Target, a SpoVT-AbrB domain-containing protein from a Planctomycetota bacterium (possibly one domain of it): MLSTHRLSPKNQVTIPRGRALAGSAEVSHLRGLPLMLAKPGTSERFPYVMLLTEPEMQRREQAILNDAGFTGEQKLQAITLLNGRAANMAMDAQNRIVLAQNLIEHLKLSERDVFFVDTNTALQAWNPEHYKRWAGLDEVQPPAIDLDRFLAI
Starting binder, a minibinder of 88 residues: HFDFDEFEELIERLLGGDDDSFAVPIMVMLAKALIAKLREEGTEESQRRAERLQAALQRAAEEPMEERFDEMFRLVYETLKHRRRRRQ

Predicted complex (target, then binder):
Amino acid sequence: MLSTHRLSPKNQVTIPRGRALAGSAEVSHLRGLPLMLAKPGTSERFPYVMLLTEPEMQRREQAILNDAGFTGEQKLQAITLLNGRAANMAMDAQNRIVLAQNLIEHLKLSERDVFFVDTNTALQAWNPEHYKRWAGLDEVQPPAIDLDRFLAI
Amino acid sequence: HFDFDEFEELIERLLGGDDDSFAVPIMVMLAKALIAKLREEGTEESQRRAERLQAALQRAAEEPMEERFDEMFRLVYETLKHRRRRRQ
């Protein structure tokens, strides 16, 4: 699911219920994580927000704790940082939240449109202009790499 | 090097997998590459396919919404499937 929703003057927005929220019958709030994502094939990064139910947030925290590639200290630091930056936003019976101010600032939402992307495991929120640049939609031209070698076409 | 048969399976995973965060940018990159390849081939059919794909990509860029991305994805898939059949 990909859709643009508009913030009300009070920063309220309706959350699309897609695959990421389909299994959550009684969702009372969402956790919002301000994150950065690299444009594929580059080092250019764009701000986005990951919106998670509390069970999904806890599942991801457990995945971090169970990762054999990190020390216990690294895991604690990551969990502490994530929780310190996360917003907690109540969701009403009409699937509306008041988008937290720190997330609005992170996304740079001066135009008040929020672009939602359902990735099946999480709901993402984006500034629409950042998403267009991140996805390569701001420009229509061939990639710089040799496609014949890459795709064997 | 890639075989189109193996790549088709990868594309279907990207469109229907558990985490499809990169599905859109990958499909945009592939659409751009197919447009370039089809224009290089220069046949009337290839040019027509390139024009349809470019128009779908442009509509998705102007109106980022599920229907526009679905149209573009279908054209990419059909183009890859058509090219796979021509290699047989």

The site on the target combined a greasy surface with charged and polar edges. Leu37, Pro40 and Trp134 formed one nonpolar patch, and Leu137, Val140, Pro142 and Pro143 lined another. Arg19 and Asn120 offered polar partners at one side, while Asp138 and Glu139 made the loop after Trp134 acidic. In the starting design, binder Asp20 paired with target Arg19, Phe22 covered the Trp134 patch, helix 2 ran along the 136–143 loop, and helices 3 and 4 reached Lys132, Leu137 and Leu2. Everything below, structures and outcomes alike, was computed; none of it was measured in an assay.

The first variant was Lys32Leu/Ala33Ile/Ala61His/Glu66Gln. On helix 2, Lys32 had used its side chain to hydrogen-bond the backbone of target Gly136 and Glu139 and had lain against Gln141, while Ala33 met Pro143. On helix 3, Ala61 touched Leu137 and made a backbone hydrogen bond to Lys132. Glu66, on helix 4, paired backbone to backbone with Leu2. Computed binding went up, and the variant became the running best. Leu32 now covered Glu139, Val140, Gln141 and Pro142, Ile33 reached Pro143 and Leu147, His61 added Asp138, and the Gln66 side chain bonded to the backbone of Met1 and Leu2. Larger nonpolar side chains probably suited the proline-rich loop, though the four swaps were not separated.

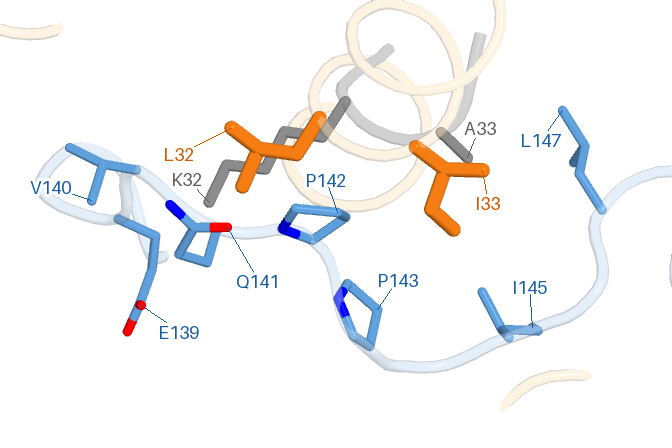
Lys32Leu and Ala33Ile beside target Glu139, Val140, Gln141, Pro142, Pro143, Ile145 and Leu147, with old side chains in gray, new ones in orange and the target's residues in blue. Each close-up shows one of several predicted models, with close polar atoms joined by dashes; the text follows the consensus of the predictions, so the two can differ.

Next came Leu10Ala/Met29Leu/Leu57Lys. Leu10 on helix 1 and Met29 on helix 2 had only grazed the target, at Pro40 and, for Met29, also at Pro143. Leu57 on helix 3 had a marginal contact with Leu137. The variant was predicted to bind more tightly and replaced the running best. Leu29 packed against Pro143, Ile145 and Phe150, and the Lys57 side chain hydrogen-bonded the backbone of Leu137 and Glu139, while Ala10 touched nothing lasting. A positive charge near Asp138 and Glu139 is a plausible part of the gain, but the swaps arrived together.

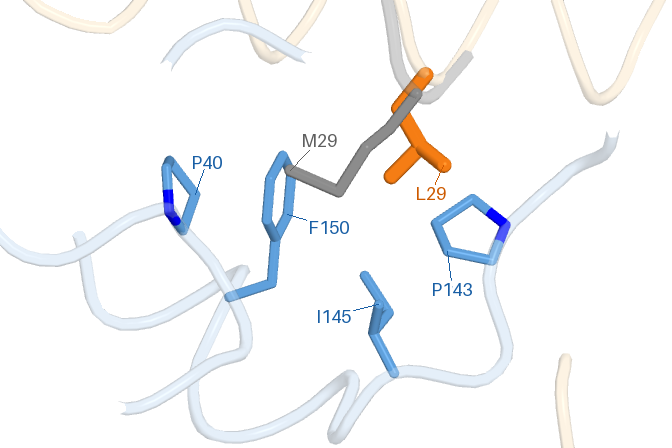
Met29Leu beside target Pro40, Pro143, Ile145 and Phe150.

Gly17Ala/Asp18Leu/Leu32Ala/Lys57Met was then built on that design. Gly17 had no lasting contact, Asp18 made a backbone hydrogen bond to Asn120, Leu32 covered residues 139 to 142, and Lys57 held the backbone of Leu137 and Glu139. Predicted affinity decreased by a large margin, so the running best stood. The variant had no reliable modelled placement, leaving no new contacts to read. Losing bulk at 32 and charge at 57 may both have hurt.

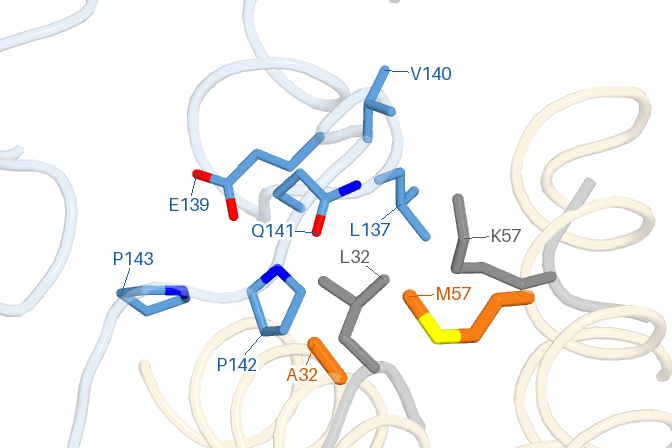
Leu32Ala and Lys57Met beside target Leu137, Glu139, Val140, Gln141, Pro142 and Pro143.

Phe2Gly/Ile11Val/Lys57Tyr changed two residues without lasting target contacts, Phe2 and Ile11, along with Lys57 and its hydrogen bonds to the 137–139 backbone. The variant was predicted to bind far more weakly and was dropped. Tyr57 still hydrogen-bonded that backbone, added Gly136 and lay against Leu137, and Val11 met target Ala78, but Leu32 lost Val140 and Gln141. Since hydrogen bonding at 57 survived, the missing positive charge is one possible reason.

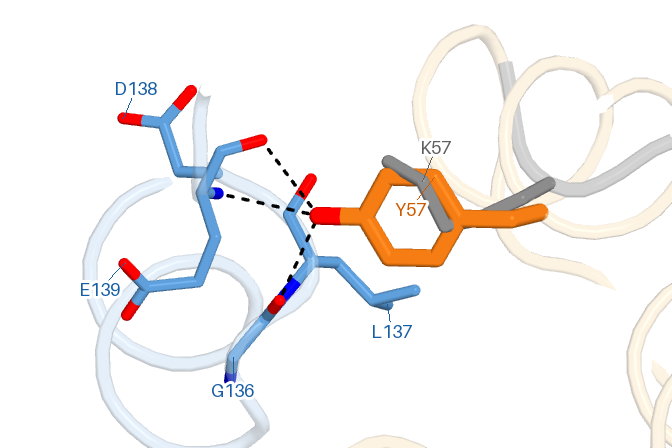
Lys57Tyr beside target Gly136, Leu137, Asp138 and Glu139.

With Asp19His/Asp20Gly/Phe22Ile, the swaps moved to the loop before helix 2 and that helix's first turn. Asp19 had brushed Asn120. Asp20 had a salt bridge with Arg19 and hydrogen bonds to Asn120 from both backbone and side chain, and Phe22 covered Leu37, Pro40, Trp134 and Ile153. Computed binding went down, plainly though not drastically, and the running best was kept. Gly20 retained only a trace of contact with Thr119, Ile22 touched just Pro40, and His19 had no stable partner. The lost acid and the smaller, non-aromatic side chain may each have contributed.

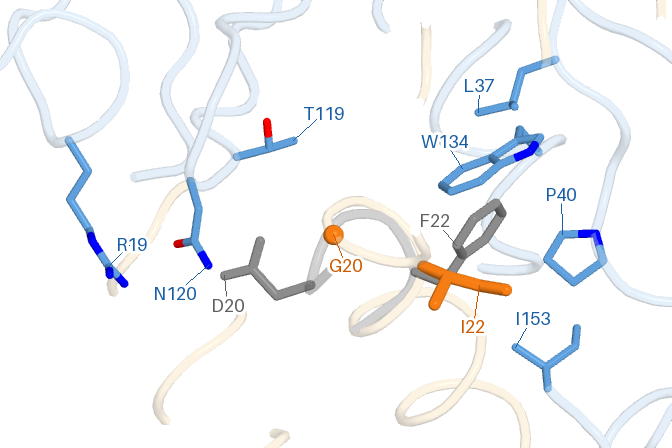
Phe22Ile and Asp20Gly beside target Arg19, Leu37, Pro40, Thr119, Asn120, Trp134 and Ile153.

Asp20Thr/Ala36Phe/Lys57Met again replaced the acid that paired with Arg19 and the lysine that held the acidic loop. It also enlarged Ala36, a helix 2 residue resting on Pro142. Predicted affinity fell sharply, and the running best did not change. Thr20 and Met57 were left with marginal contacts, while Phe36 still sat on Pro142 and Pro64 gained a backbone hydrogen bond to Thr4. The likeliest reason is that two charged side chains had been lost, with the effect of Phe36 unresolved.

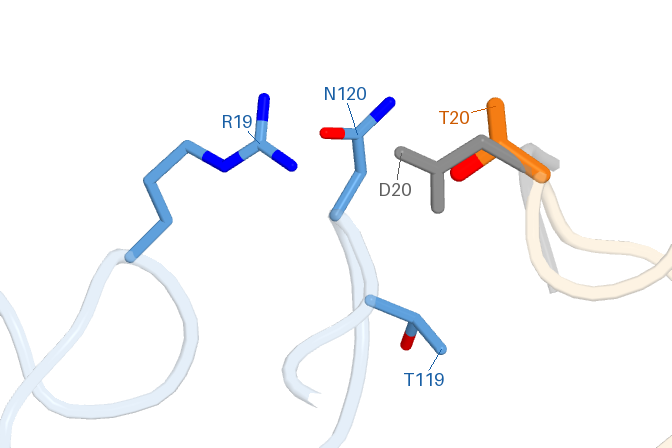
Asp20Thr beside target Arg19, Thr119 and Asn120.

Phe22Asp/Ile26Val/Gln66Glu put an acid in place of the aromatic ring on the Trp134 patch, trimmed Ile26, which packed on Phe150, and changed Gln66, whose side chain and backbone both bonded to Leu2. The variant was predicted to bind much more weakly, and the running best remained. Its pose was too uncertain to give contacts. A charged side chain in a nonpolar patch is a reasonable suspect, but not one this set could isolate.

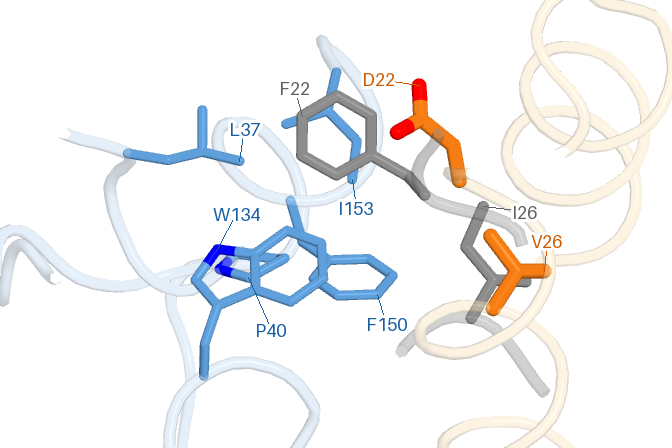
Phe22Asp and Ile26Val, with the variant laid onto the running best's pose, beside target Leu37, Pro40, Trp134, Phe150 and Ile153.

In Asp19Tyr/His61Phe/Met65Asn, Asp19 grazed Asn120 and Met65, in the loop before helix 4, grazed Leu2. His61 packed on Lys132, Leu137 and Asp138 and made a backbone hydrogen bond to Lys132. Computed binding was essentially unchanged, so the earlier design was retained. Phe61 kept all of the histidine's contacts, and Tyr19 and Asn65 stayed marginal. Both rings at 61 are flat and aromatic, which may be why they were interchangeable here.

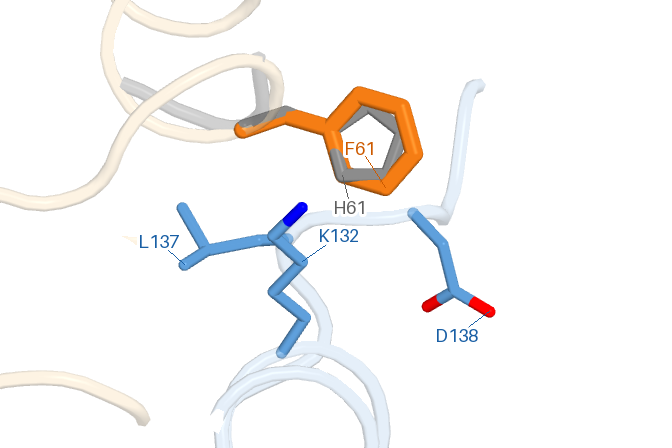
His61Phe beside target Lys132, Leu137 and Asp138.

Phe2Met/Asp19Glu/Lys57Gln kept a polar side chain at 57 but removed its charge. Phe2 had no stable target contact, Asp19 barely met Asn120, and Lys57 bonded to the 137–139 backbone. Predicted affinity decreased, and the running best held. Gln57 only skimmed Gly136, Leu137 and Glu139. Met2 found target Phe70, Glu19 found nothing, and Asp18 and Asp20 both gained contact with Thr119. Those additions did not offset the loss, perhaps because Gln57 lacked lysine's charge and length.

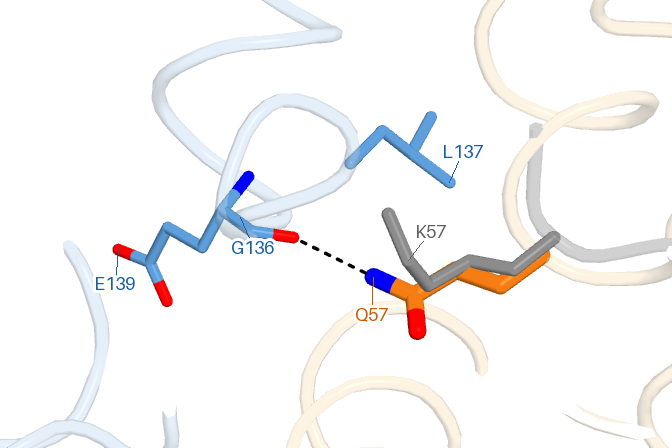
Lys57Gln beside target Gly136, Leu137 and Glu139.

Phe7Met/Leu14Ile/Ser21Pro altered two helix 1 residues with no lasting target contact, plus Ser21, which lightly touched Thr119, Gln124 and Trp134. The variant was predicted to bind far more weakly, leaving the running best in place. The swapped residues' contacts stayed as they were, yet neighboring Asp20 lost its salt bridge with Arg19. Proline restricts the backbone, so Ser21Pro may have disturbed the loop, but the contacts do not settle it.

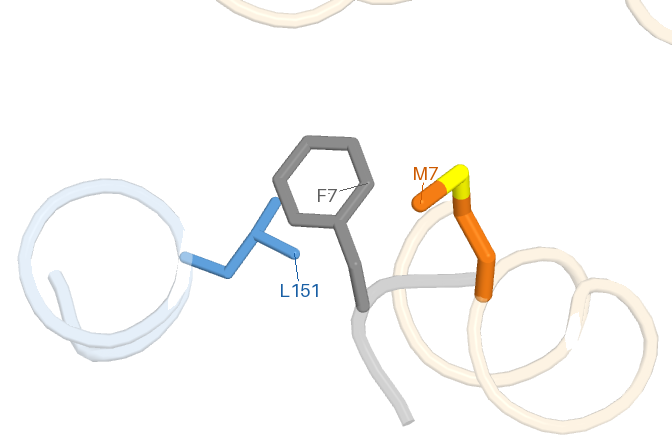
Phe7Met, with the old binder laid onto the new pose, beside target Leu151.

Asp20Tyr/Leu32Phe/Ala60Ser replaced the Arg19 partner, the leucine covering residues 139 to 142, and Ala60, a helix 3 residue just touching Leu137. Computed binding went down steeply, and the variant was set aside. No trustworthy pose emerged, so the fate of each contact is unknown. Losing the negative charge opposite Arg19 is a likely cost; whether Phe32 was too large cannot be told.

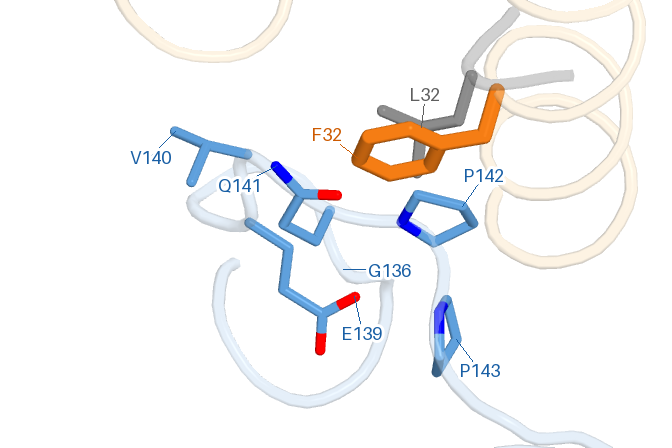
Leu32Phe beside target Gly136, Glu139, Val140, Gln141, Pro142 and Pro143.

Asp20Ser/Phe22Asp/Lys57Leu combined swaps at three contact positions: the acid facing Arg19 and Asn120, the ring on the Trp134 patch, and the lysine at the acidic loop. Predicted affinity dropped heavily, and the running best was unaltered. Ser20 had no stable contact and Leu57 only grazed Leu137. Asp22 met Val117 and Trp134 and hydrogen-bonded Tyr131, while His61 let go of Lys132. The new hydrogen bond probably could not repay the lost charge pairing and nonpolar cover.

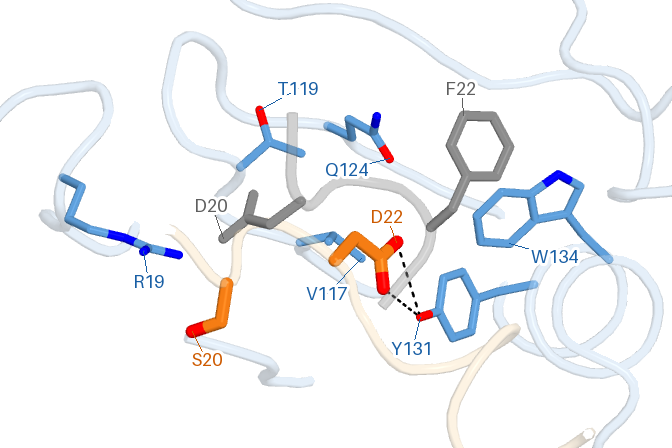
Phe22Asp and Asp20Ser, with the old binder laid onto the new pose, beside target Arg19, Val117, Thr119, Gln124, Tyr131 and Trp134.

Phe2Met/Leu14Ile/His61Phe touched two residues without lasting contacts and, at 61, the ring over Lys132, Leu137 and Asp138. The variant was predicted to bind about as tightly as the running best, which was kept. Phe61 again reproduced the histidine's contacts, and Ile14 packed on target Ala63, Ile64, Asp67 and Phe70 without visible benefit. The similar aromatic shape at 61 fits the flat result.

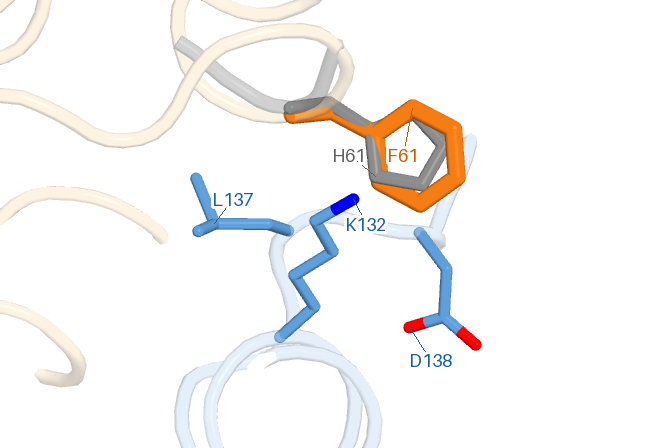
His61Phe beside target Lys132, Leu137 and Asp138.

Leu14Ile/Asp19Tyr/Pro64Leu joined a helix 1 residue without stable contacts, the loop aspartate grazing Asn120, and Pro64, a loop residue packed on Phe115 and Lys132. Predicted affinity increased, and the variant became the running best. Its pose shifted: Tyr19 packed on Leu2 and paired backbone to backbone with Asn120, while Leu64 reached Phe115, Pro128 and Lys132 and made a backbone hydrogen bond to Thr4. Asp18 took over the salt bridge with Arg19 from Asp20, and Ser21 bonded to Gln124, though Leu29 lost Phe150. Extra nonpolar contact from Tyr19 and Leu64 probably helped, but their shares are unknown.

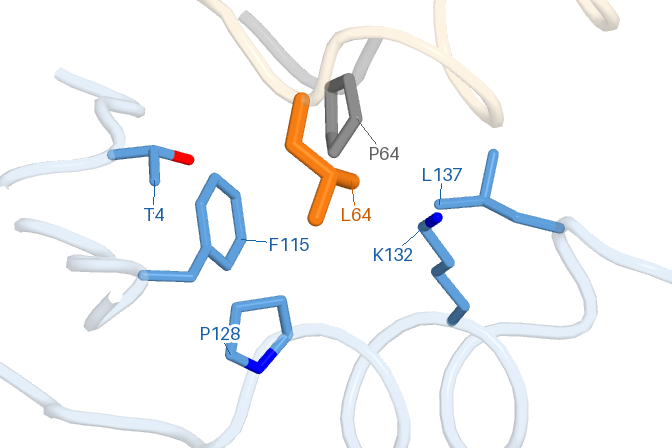
Pro64Leu beside target Thr4, Phe115, Pro128, Lys132 and Leu137.

Leu29Gln/Lys57Leu/Phe69Met changed the leucine on Pro143, the lysine at the 137–139 backbone, and Phe69, a helix 4 ring packed on Leu2, Phe115 and Leu137. The variant was predicted to bind far more weakly, and the running best stayed. Without a dependable pose, new contacts could not be assigned. Polarity at 29, lost charge at 57 and the missing ring at 69 are all possible causes.

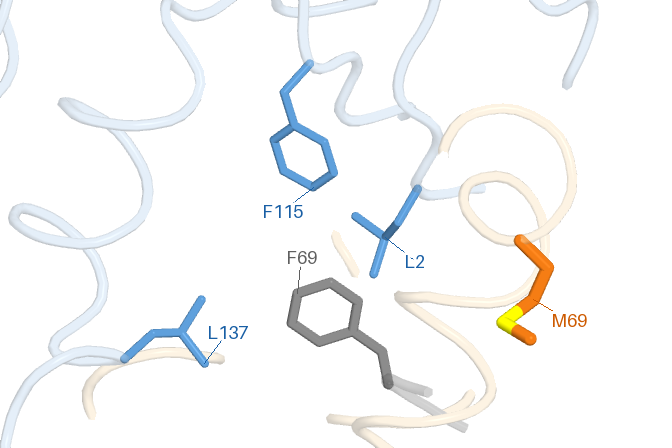
Phe69Met, with the variant laid onto the running best's pose, beside target Leu2, Phe115 and Leu137.

The overall best was therefore the Leu14Ile/Asp19Tyr/Pro64Leu variant, with the earlier accepted swaps beneath it. It was predicted to bind far more tightly than the starting design, in a confident pose.

Final binder: HFDFDEFEEAIERILGGDYDSFAVPIMVLLALILIAKLREEGTEESQRRAERLQAAKQRAHEELMQERFDEMFRLVYETLKHRRRRRQ

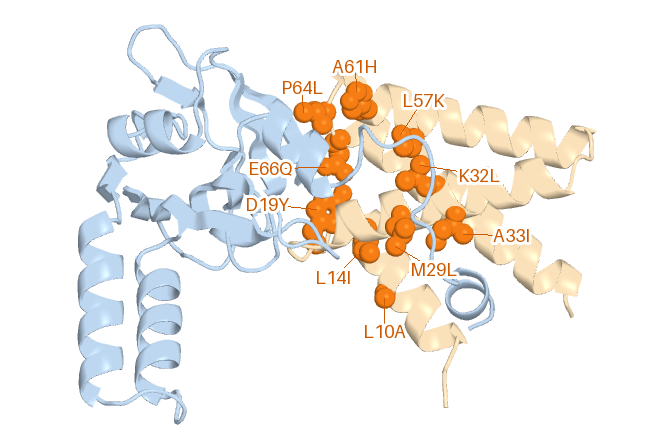
The whole final complex, with the target in pale blue, the binder in pale orange and the side chains that differ from the start as orange spheres.

For this target, the predictions favored a nonpolar helix 2 with charges placed at its borders. Position 22 needed a large aromatic side chain over Pro40 and Trp134; sets with isoleucine or aspartate there fared worse. Position 32 did best with leucine along residues 139 to 142, as sets carrying alanine or phenylalanine lost heavily. Leucine at 29 and isoleucine at 33 supported the same surface.

Lysine at 57 was the most consistent polar lesson. Methionine, tyrosine, glutamine and leucine all appeared in weaker variants, which favors a long, positively charged side chain by the acidic loop, although other swaps were always present. Near Arg19, the predictions favored keeping an acid: every set that replaced Asp20 lost, yet in the final pose Asp18 made the salt bridge, so the charge may matter more than which residue carries it.

At 61, histidine and phenylalanine looked equivalent. Tyrosine at 19 and leucine at 64 came in with a gain, but only together. Phe69 and Gln66 seem worth keeping over Leu2, on thinner evidence. What to avoid, then, is an acid in the Trp134 patch, an uncharged side chain at 57, loss of the acid facing Arg19, and probably proline at 21.